# Fitting a helical minibinder to a Uma2 family endonuclease

How can a pair of helices cover a surface built largely from β-strands? The site on this target, a Uma2 family endonuclease from Cyanophyceae (possibly a single domain of it), mixes aliphatic and aromatic side chains with exposed backbone groups. A binder has to shield the oily parts from water while leaving the polar groups with hydrogen-bond partners.

Every structure and outcome here is a computational prediction, not an experimental observation.

Target sequence: MAGTKYELVEANERGHYPIPALGVELGIWSGRYQNLELPWLRWWDSKGNLLTTSEERLETTELLLAQESQKAERERQRAEKLAEKLRAMGIDPEE

Starting minibinder, 65 residues: SIRSFLRRLYRRLRRIIRRIIYIIISAIENDDDDDDDAEDLRRLAEALQDIANSFLRRAALAALQ

Backbone model:
């Protein structure tokens, strides 16, 4: 159980990869997004419901965004540092 | 063939998912260092999702030429 946690991450019975501390799961969703039909990465709640960024959430998000805009700048810097690691995962064919 | 492309795509997606999970778990373990909260971690997760899907979109478009 110790060592590289990344190797021990297993999909649950829904085929999703949970992060219990955040109450979400990461999974593959096949459908049309941005005019392309592909298997996309999407977040799901802990009950297995697809999390959407629908217009119904826009109003709530705008209120929360106003409160979090002051904090978002620091987290953008953190996200950019982590994004460099994601880019290193590449889309290059290595196999 | 389309099946072969999808298999390669799914393999890449699973690799990306595991690395994203690792990054987020590492961020959670370092949460005691700072005033990070669940909202900040959700923003990180969304940014990682967007970046990964952008790479996926570019790869798919390149395959279509």
């Amino acid at each position: 159980m110790a060592g590289t946690k990344y190797e021990l991450v297993e999909a649950n019975e829904r085929g999703h990869y949970p992060i219990p501390a955040l109450g979400v799961e990461l999974g593959i969703w096949s459908g049309r997004y941005q005019n392309l039909e592909l298997p996309w990465l999407r977040w799901w709640d802990s009950k297995g419901n697809l999390l959407t960024t629908s217009e119904e959430r826009l109003e709530t998000t705008e209120l929360l965004l106003a409160q979090e805009s002051q904090k978002a700048e620091r987290e953008r810097q953190r996200a950019e540092k982590l994004a460099e690691k994601l880019r290193a995962m590449g889309i290059d064919p290595e196999e | 063939s389309i099946r072969s492309f999808l298999r390669r795509l799914y393999r890449r997606l699973r690799r990306i998912i595991r690395r994203i999970i690792y990054i987020i778990i590492s961020a959670i373990e370092n949460d005691d260092d700072d005033d990070d909260d669940a909202e900040d971690l959700r923003r990180l997760a969304e940014a990682l999702q967007d970046i990964a899907n952008s790479f996926l979109r570019r790869a798919a478009l390149a395959a279509l030429q």

At the outset, the binder's first helix lies across target Y17, I19, L26, I28 and P39, and its second runs past target L36, W40, L41 and W43. Each candidate makes a few swaps in the current lead, the best binder so far. Swaps always refer to binder residues.

## 1. D36Q, Q49W and L56M

Do D36Q, Q49W and L56M leave binding unchanged?

Result: No, predicted binding goes down, and the starting design remains the lead.

In the second helix, binder W49 keeps glutamine's hydrogen bond to the target L41 backbone and also reaches target T53. However, binder M56 loses leucine's contact with target W40, and the binder shifts, breaking the backbone hydrogen bond from its A45 to target W43. Those losses may outweigh the extra reach. Binder position 36 makes no lasting contact either way.

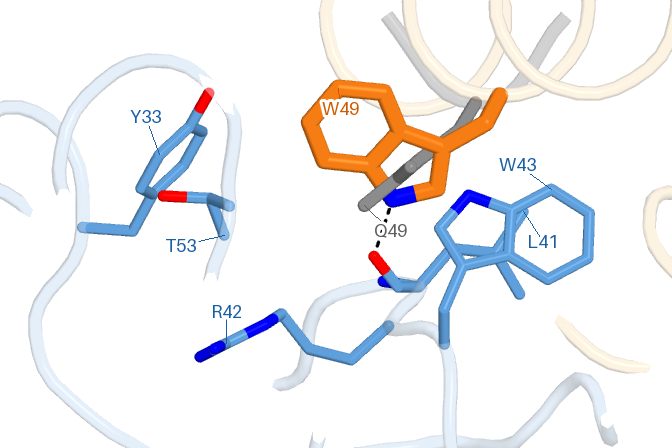
Q49W, with the old side chain in gray, the new one in orange and target Y33, L41, R42, W43 and T53 in blue. Here and below, any dashes link polar atoms that lie close in one sampled model; some don't hold up in repeat predictions, and the text doesn't count them.

## 2. A45G, E46I and A60Y

Would A45G, E46I and A60Y help or hurt the interaction with the target?

Result: They are predicted to help, and all three carry forward.

Binder G45 gives up alanine's packing against target W43 but keeps the backbone hydrogen bond. Binder I46 meets target E56, where the old glutamate may have been repelled, and binder D50 gains a salt bridge to target R57. Binder Y60 offers target L38 a broad ring in place of a methyl group. Any of these could contribute.

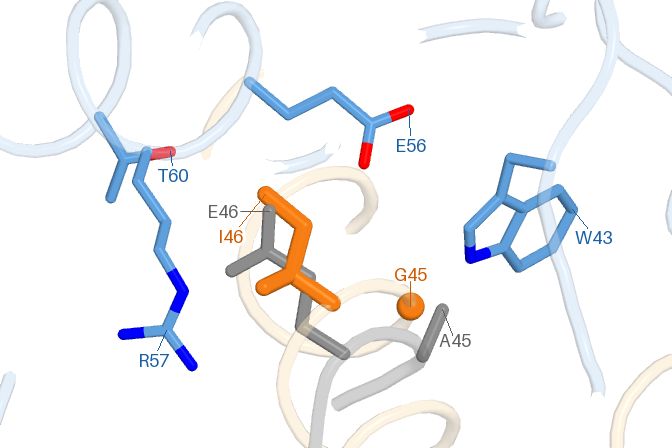
E46I and A45G beside target W43, E56, R57 and T60.

## 3. I28L and A38K

How would you characterise the impact of I28L and A38K on the bound state?

Result: The modelled bound state is stabilised, making this the current lead.

Binder L28 touches both A21 and L22 of the target, where isoleucine reached only L22. As the pose adjusts, binder K38 and R42 also settle against that leucine, with R42 hydrogen-bonding to its backbone. Lysine and arginine have long hydrocarbon stems, so better burial of target L22 is a plausible explanation.

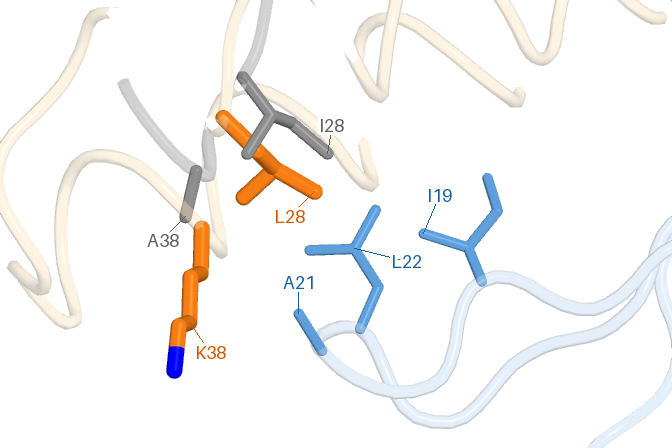
I28L and A38K near target I19, A21 and L22.

## 4. R18P and I46N

Do R18P and I46N improve complementarity at the interface?

Result: No, predicted binding worsens, and neither swap is kept.

Both positions only graze the target, before and after. The binder nevertheless moves, separating its L9 from target P39 and loosening its R42 from target L22. Proline can strain a helix and asparagine is more polar than isoleucine, but the local contacts do not reveal the cause.

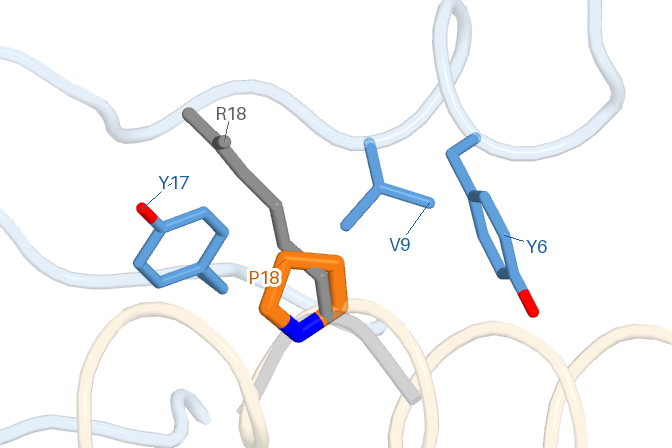
R18P alongside target Y6, V9 and Y17.

## 5. D40N, R43K and A47V

Is the binder worse than the current lead after D40N, R43K and A47V?

Result: No, it is expected to bind about the same, so the lead stands.

Binder D40 only brushes target R74, and none of the replacements holds a contact. Away from the swaps, binder Y22 lets go of target K5. These second-helix positions probably lie too far outside the interface for such modest changes to matter.

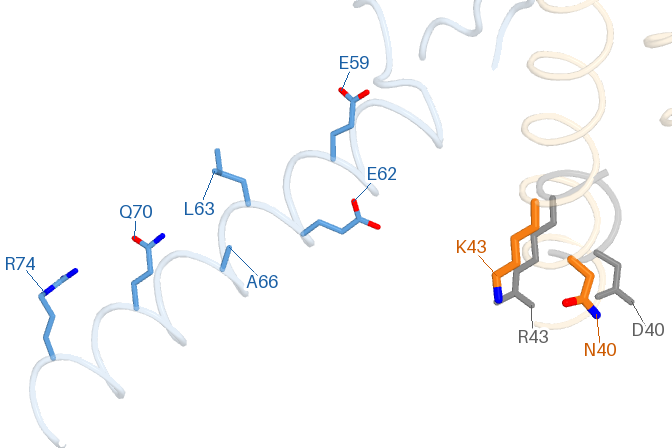
R43K and D40N with target E59, E62, L63, A66, Q70 and R74.

## 6. R18P and Q49V

Is the interaction likely to be reinforced by R18P and Q49V?

Result: No, the prediction leaves it much as it is, and the candidate is set aside.

Binder V49 stays against target L41 and W43 but cannot make glutamine's hydrogen bond to the W43 backbone. Binder P18 rests on target V9, which arginine only skimmed. The pose shifts, and the gains and losses may simply cancel.

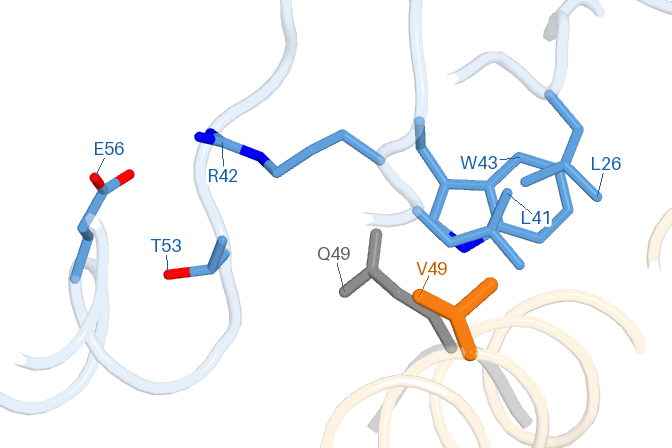
Q49V among target L26, L41, R42, W43, T53 and E56.

## 7. E29D and D40N

Do E29D and D40N leave binding unchanged?

Result: Yes, computed binding is essentially unchanged, and the lead stays.

Shortening binder E29 removes a glancing contact with target K5, and neutralising binder D40 removes another with target R74. Binder L28 also slips off target L22. Opposite charges that hardly meet in water usually contribute little, which would fit this outcome.

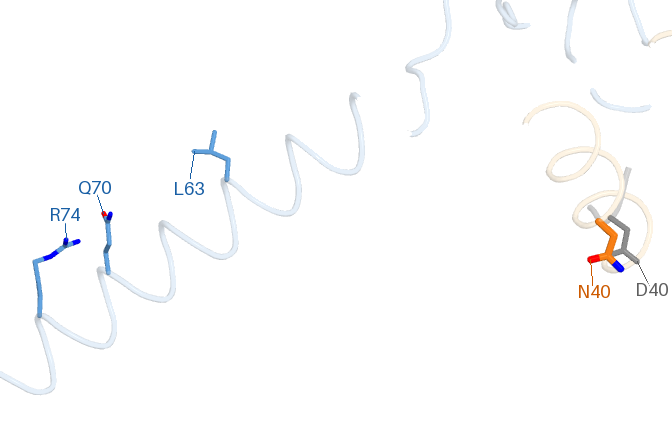
D40N with target L63, Q70 and R74.

## 8. G45F and Q49W

Would G45F and Q49W help or hurt the interaction?

Result: They are predicted to hurt badly, and both are dropped.

In the lead, binder G45 and Q49 both hydrogen-bond to target W43. The candidate cannot be placed reliably, so its contacts are unknown. Two large rings a helical turn apart may leave too little room for the backbones to approach.

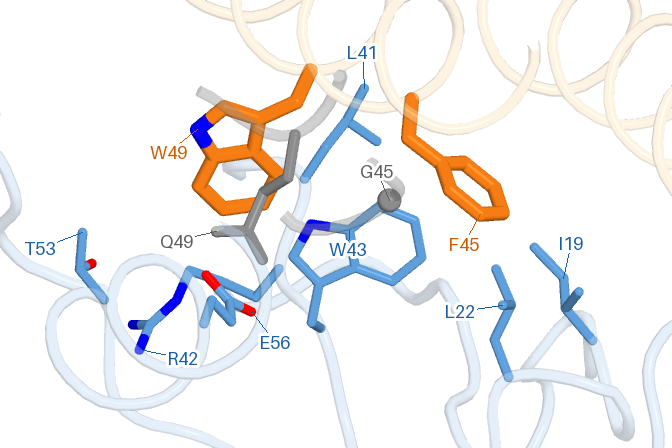
Q49W and G45F with target residues including L22, L41 and W43.

## 9. L28E, E29M and Y60W

What is the impact of L28E, E29M and Y60W on the bound state?

Result: The modelled bound state is strongly destabilised, so the lead is retained.

Binder E28 keeps leucine's contact with target A21 but loses target L22, and binder K38 and R42 also lose interactions there. A carboxylate beside this oily patch is a plausible liability, though it is not tested alone. Binder W60 covers target L36 and L38 as tyrosine did, while binder M29 finds no regular partner.

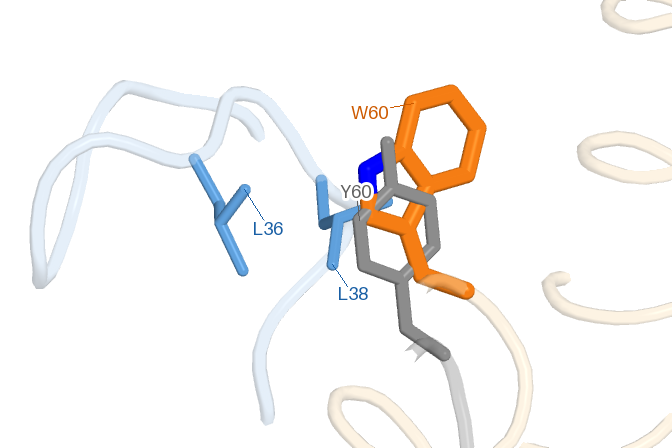
Y60W beside target L36 and L38.

## 10. R14H and R57M

Do R14H and R57M make the interface more complementary?

Result: No, computed binding worsens, and the swaps are discarded.

Binder H14 engages more than arginine did, hydrogen-bonding to target Y17 and touching target I28. Binder M57 still lies against target L36 and W40 but lacks arginine's hydrogen bond to the target Q34 backbone. Binder R42 also leaves target L22. The second helix may be losing more than the first gains.

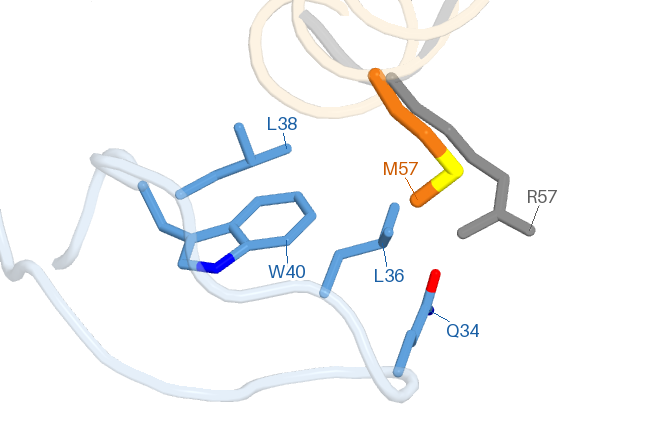
R57M near target Q34, L36, L38 and W40, with the old binder laid onto the new pose.

## 11. Y10F, L13F and R14E

Do Y10F, L13F and R14E make a worse binder than the current lead?

Result: Yes, it is predicted to bind worse, and it goes no further.

Binder F10 still touches target I28 and P39, but without tyrosine's hydroxyl it loses the hydrogen bond to target S30. Binder F13 keeps target I28 while giving up P39 and L41, suggesting that a flat ring fits less well than leucine. Binder E14 gains a hydrogen bond to target Y17 in the shifted pose, apparently too little to compensate.

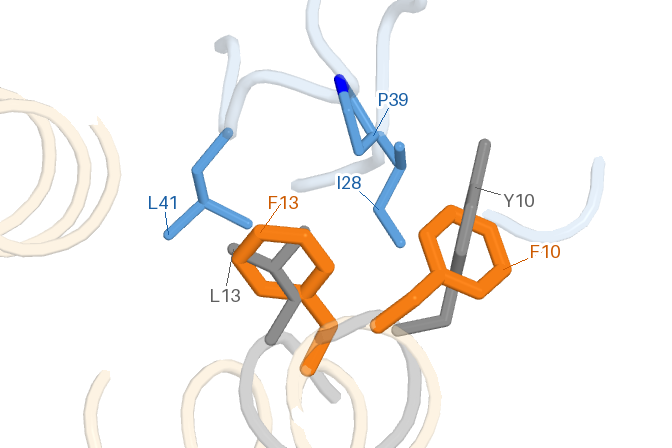
Y10F and L13F near target I28, P39 and L41, with the old binder superimposed on the new pose.

## 12. R19W, I20F and D40Q

Are R19W, I20F and D40Q likely to reinforce the interaction?

Result: No, it is predicted to be severely undermined, and the lead holds.

Binder W19 and Q40 make no persistent contact, and binder F20 meets target L26 as isoleucine did. The binder shifts, pulling its L9 from target P39 and its Y22 from target K5. The larger ring might wedge the first helix away, but the contacts do not fully explain so large a drop.

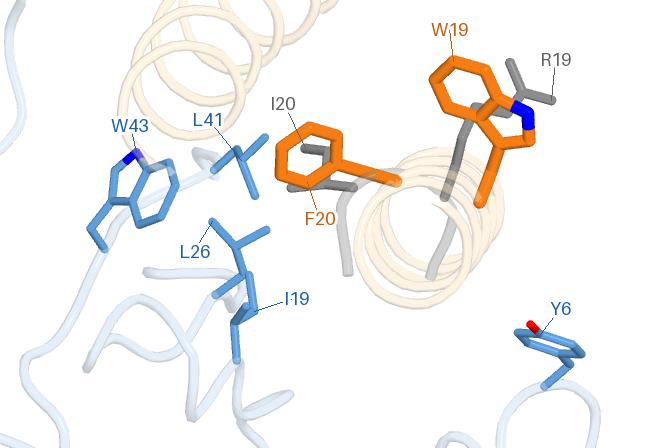
I20F and R19W with target Y6, I19, L26, L41 and W43.

## 13. I21L, L56K and R57L

Is binding unchanged by I21L, L56K and R57L?

Result: No, predicted binding falls sharply, and none of the swaps is kept.

No trustworthy pose emerges, so only the lead offers clues. There, binder I21 nestles among target V9, Y17, I19 and L26, while binder L56 and R57 cover target W40. The swaps alter the branching in the first cluster, replace an oily neighbour of W40 with a charged one and remove arginine's hydrogen bond to target Q34. Their effects cannot be separated.

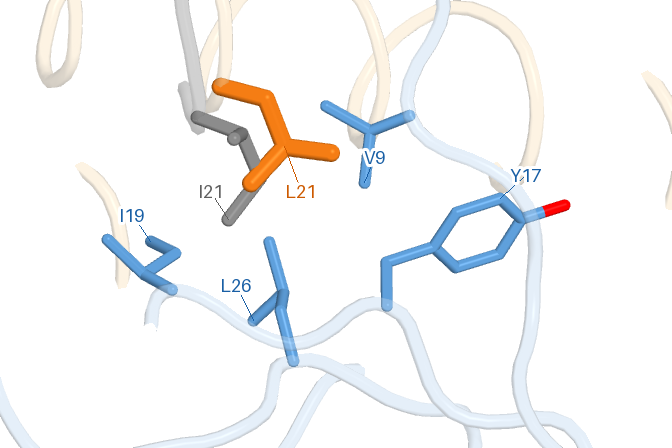
I21L with target V9, Y17, I19 and L26.

## 14. R14E and I17A

Would R14E and I17A help or hurt the interaction?

Result: They help in the prediction, and this candidate becomes the current lead.

Binder A17 retains target Y17 and L26 but gives up isoleucine's reach to target G27, I28 and L41. The binder resettles, bringing its L13 against target W40 and its R18 into a hydrogen bond with target Y17. Binder position 14 remains marginal. A smaller side chain may let the helix seat better, although I17A is not tested alone.

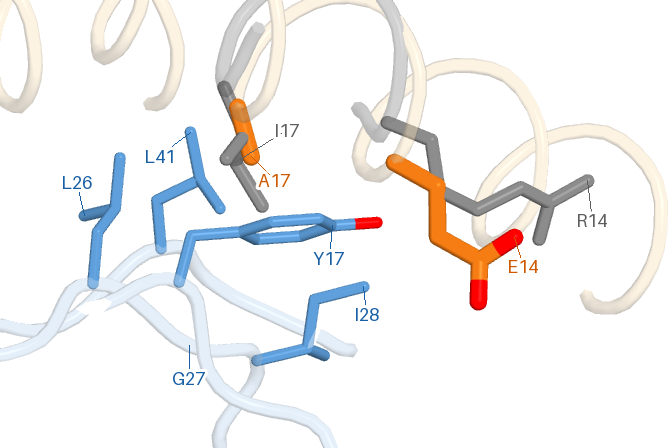
I17A and R14E beside target Y17, L26, G27, I28 and L41.

## 15. L13W, E14F and R18L

How would you describe the effect of L13W, E14F and R18L on the bound state?

Result: The computed bound state is greatly destabilised, and the lead is unchanged.

In the lead, binder L13 fits among target I28, P39, W40 and L41, and binder R18 hydrogen-bonds to target Y17. Tryptophan may overfill the first site, and leucine cannot supply that bond. The candidate has no dependable pose against which to check either idea.

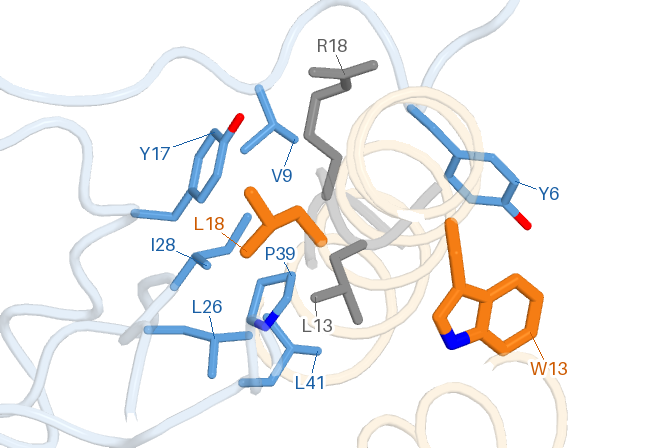
L13W and R18L near target V9, Y17, I28, P39 and L41, with the variant laid onto the earlier design's pose.

## 16. L13K and L56F

Do L13K and L56F improve the fit to the target?

Result: No, predicted binding becomes far worse, so both are left behind.

Binder K13 still touches target I28 and P39, even hydrogen-bonding to the P39 backbone, but loses target W40 and L41. That bond may not repay the cost of moving a charge from water into an oily pocket. Binder F56 reaches target L41, where leucine only skimmed target P39, and could share responsibility.

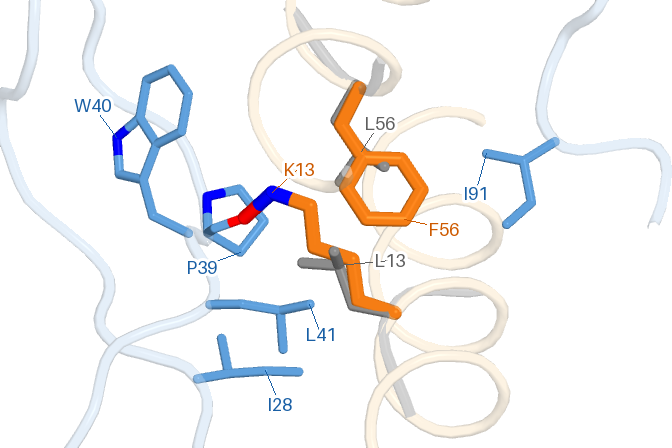
L13K and L56F near target I28, P39, W40, L41 and I91, with the old binder overlaid on the new pose.

## 17. I21V, S26R and Q49V

Is the binder worse than the current lead after I21V, S26R and Q49V?

Result: No, it is predicted to bind better, and all three swaps carry forward.

Binder V21 keeps isoleucine's partners, target V9, Y17, I19 and L26, and binder Y22 gains target V9. Binder V49 touches target L26 as well as L41 and W43, while binder position 26 stays out of contact. Hydrogen bonds from binder positions 45 and 49 to target W43 disappear, so compact nonpolar packing may more than replace them.

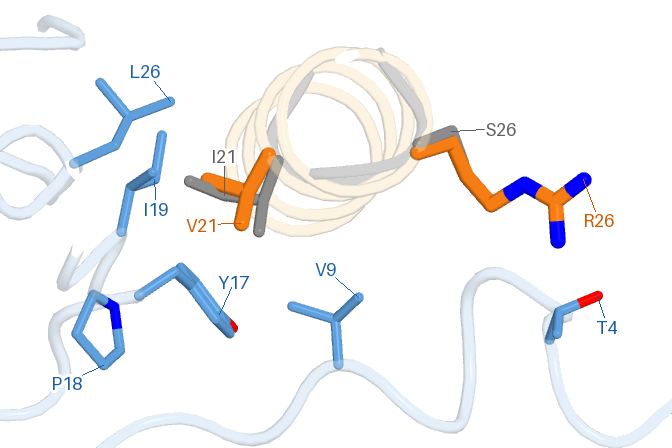
I21V and S26R with target T4, V9, Y17, P18, I19 and L26.

## 18. L6R, R18P and I46N

Is the interaction likely to be reinforced by L6R, R18P and I46N?

Result: No, it is expected to stay about as it is, and the lead remains.

Binder R6 replaces a loosely engaged leucine, touching target L38 and hydrogen-bonding to the target E37 backbone. Binder N46 adds a hydrogen bond to target W43. Perhaps offsetting these gains, binder P18 loses arginine's bond to target Y17, and binder L56 leaves target W40 as the pose shifts.

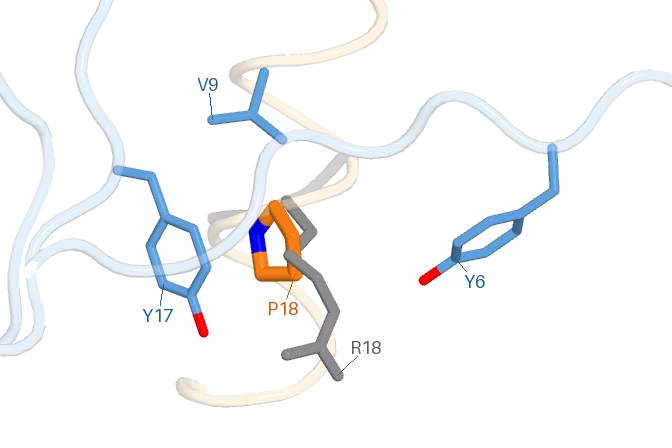
R18P beside target Y6, V9 and Y17.

## 19. L6R and R18P

Do L6R and R18P leave binding unchanged?

Result: Yes, predicted binding is about the same, and the swaps are not adopted.

Binder R6 again bonds to the target E37 backbone, while binder P18 touches target V9 and Y17 without arginine's hydrogen bond. This candidate differs from the previous one only in lacking I46N, so that swap appears to matter little in this setting.

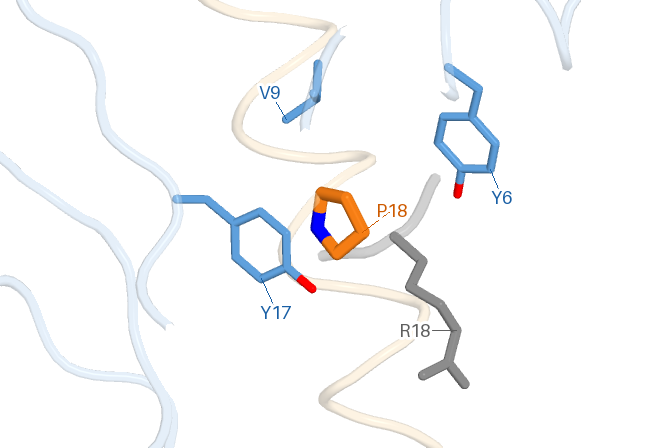
R18P with target Y6, V9 and Y17 nearby.

## The resulting design

Candidate 17 is the best overall. It is predicted to bind far better than the start, with a confidently modelled interface, and carries R14E, I17A, I21V, S26R, I28L, A38K, A45G, E46I, Q49V and A60Y.

Final sequence: SIRSFLRRLYRRLERIARRIVYIIIRALENDDDDDDDKEDLRRLGIALVDIANSFLRRAYLAALQ

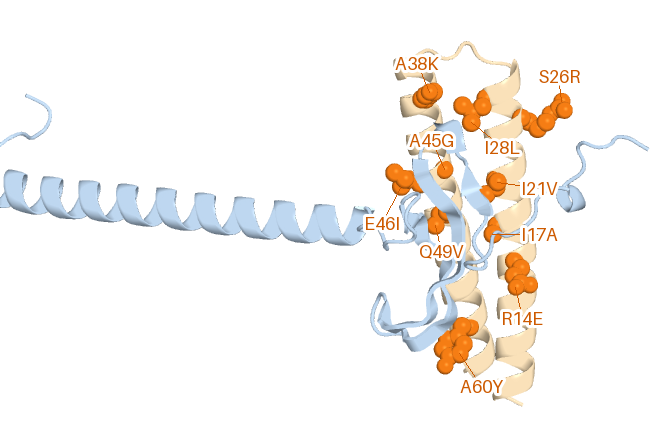
The whole final complex, with the target in pale blue, the binder in pale orange and side chains that differ from the start as orange spheres.

## What this target wants

The predictions favor compact nonpolar side chains at the centre of the interface. Binder L13 fills the space among target I28, P39, W40 and L41, with binder Y10 alongside. Binder A17, I20, V21 and V49 surround target L26, and binder I24 covers target I19. Binder position 45, close to target W43, appears best kept small.

Around this centre, they favor longer or broader side chains: binder L28 and K38 over target L22, binder Y22 over target Y6 and V9, and binder L56, R57 and Y60 across target L36, L38 and W40. Polar binder N53 supplies a hydrogen bond to the target L41 backbone, though no swap tests it. Binder R18 bonds to target Y17 but can be replaced in some combinations.

Because the swaps come in groups, the cautions are patterns rather than isolated effects. The predictions disfavor candidates with large rings at binder positions 13, 20, 45 or 49, charges at 13 or 28, or replacements for binder L56 and R57. They favor helices that sit snugly on the hydrophobic surface, even at the price of a hydrogen bond.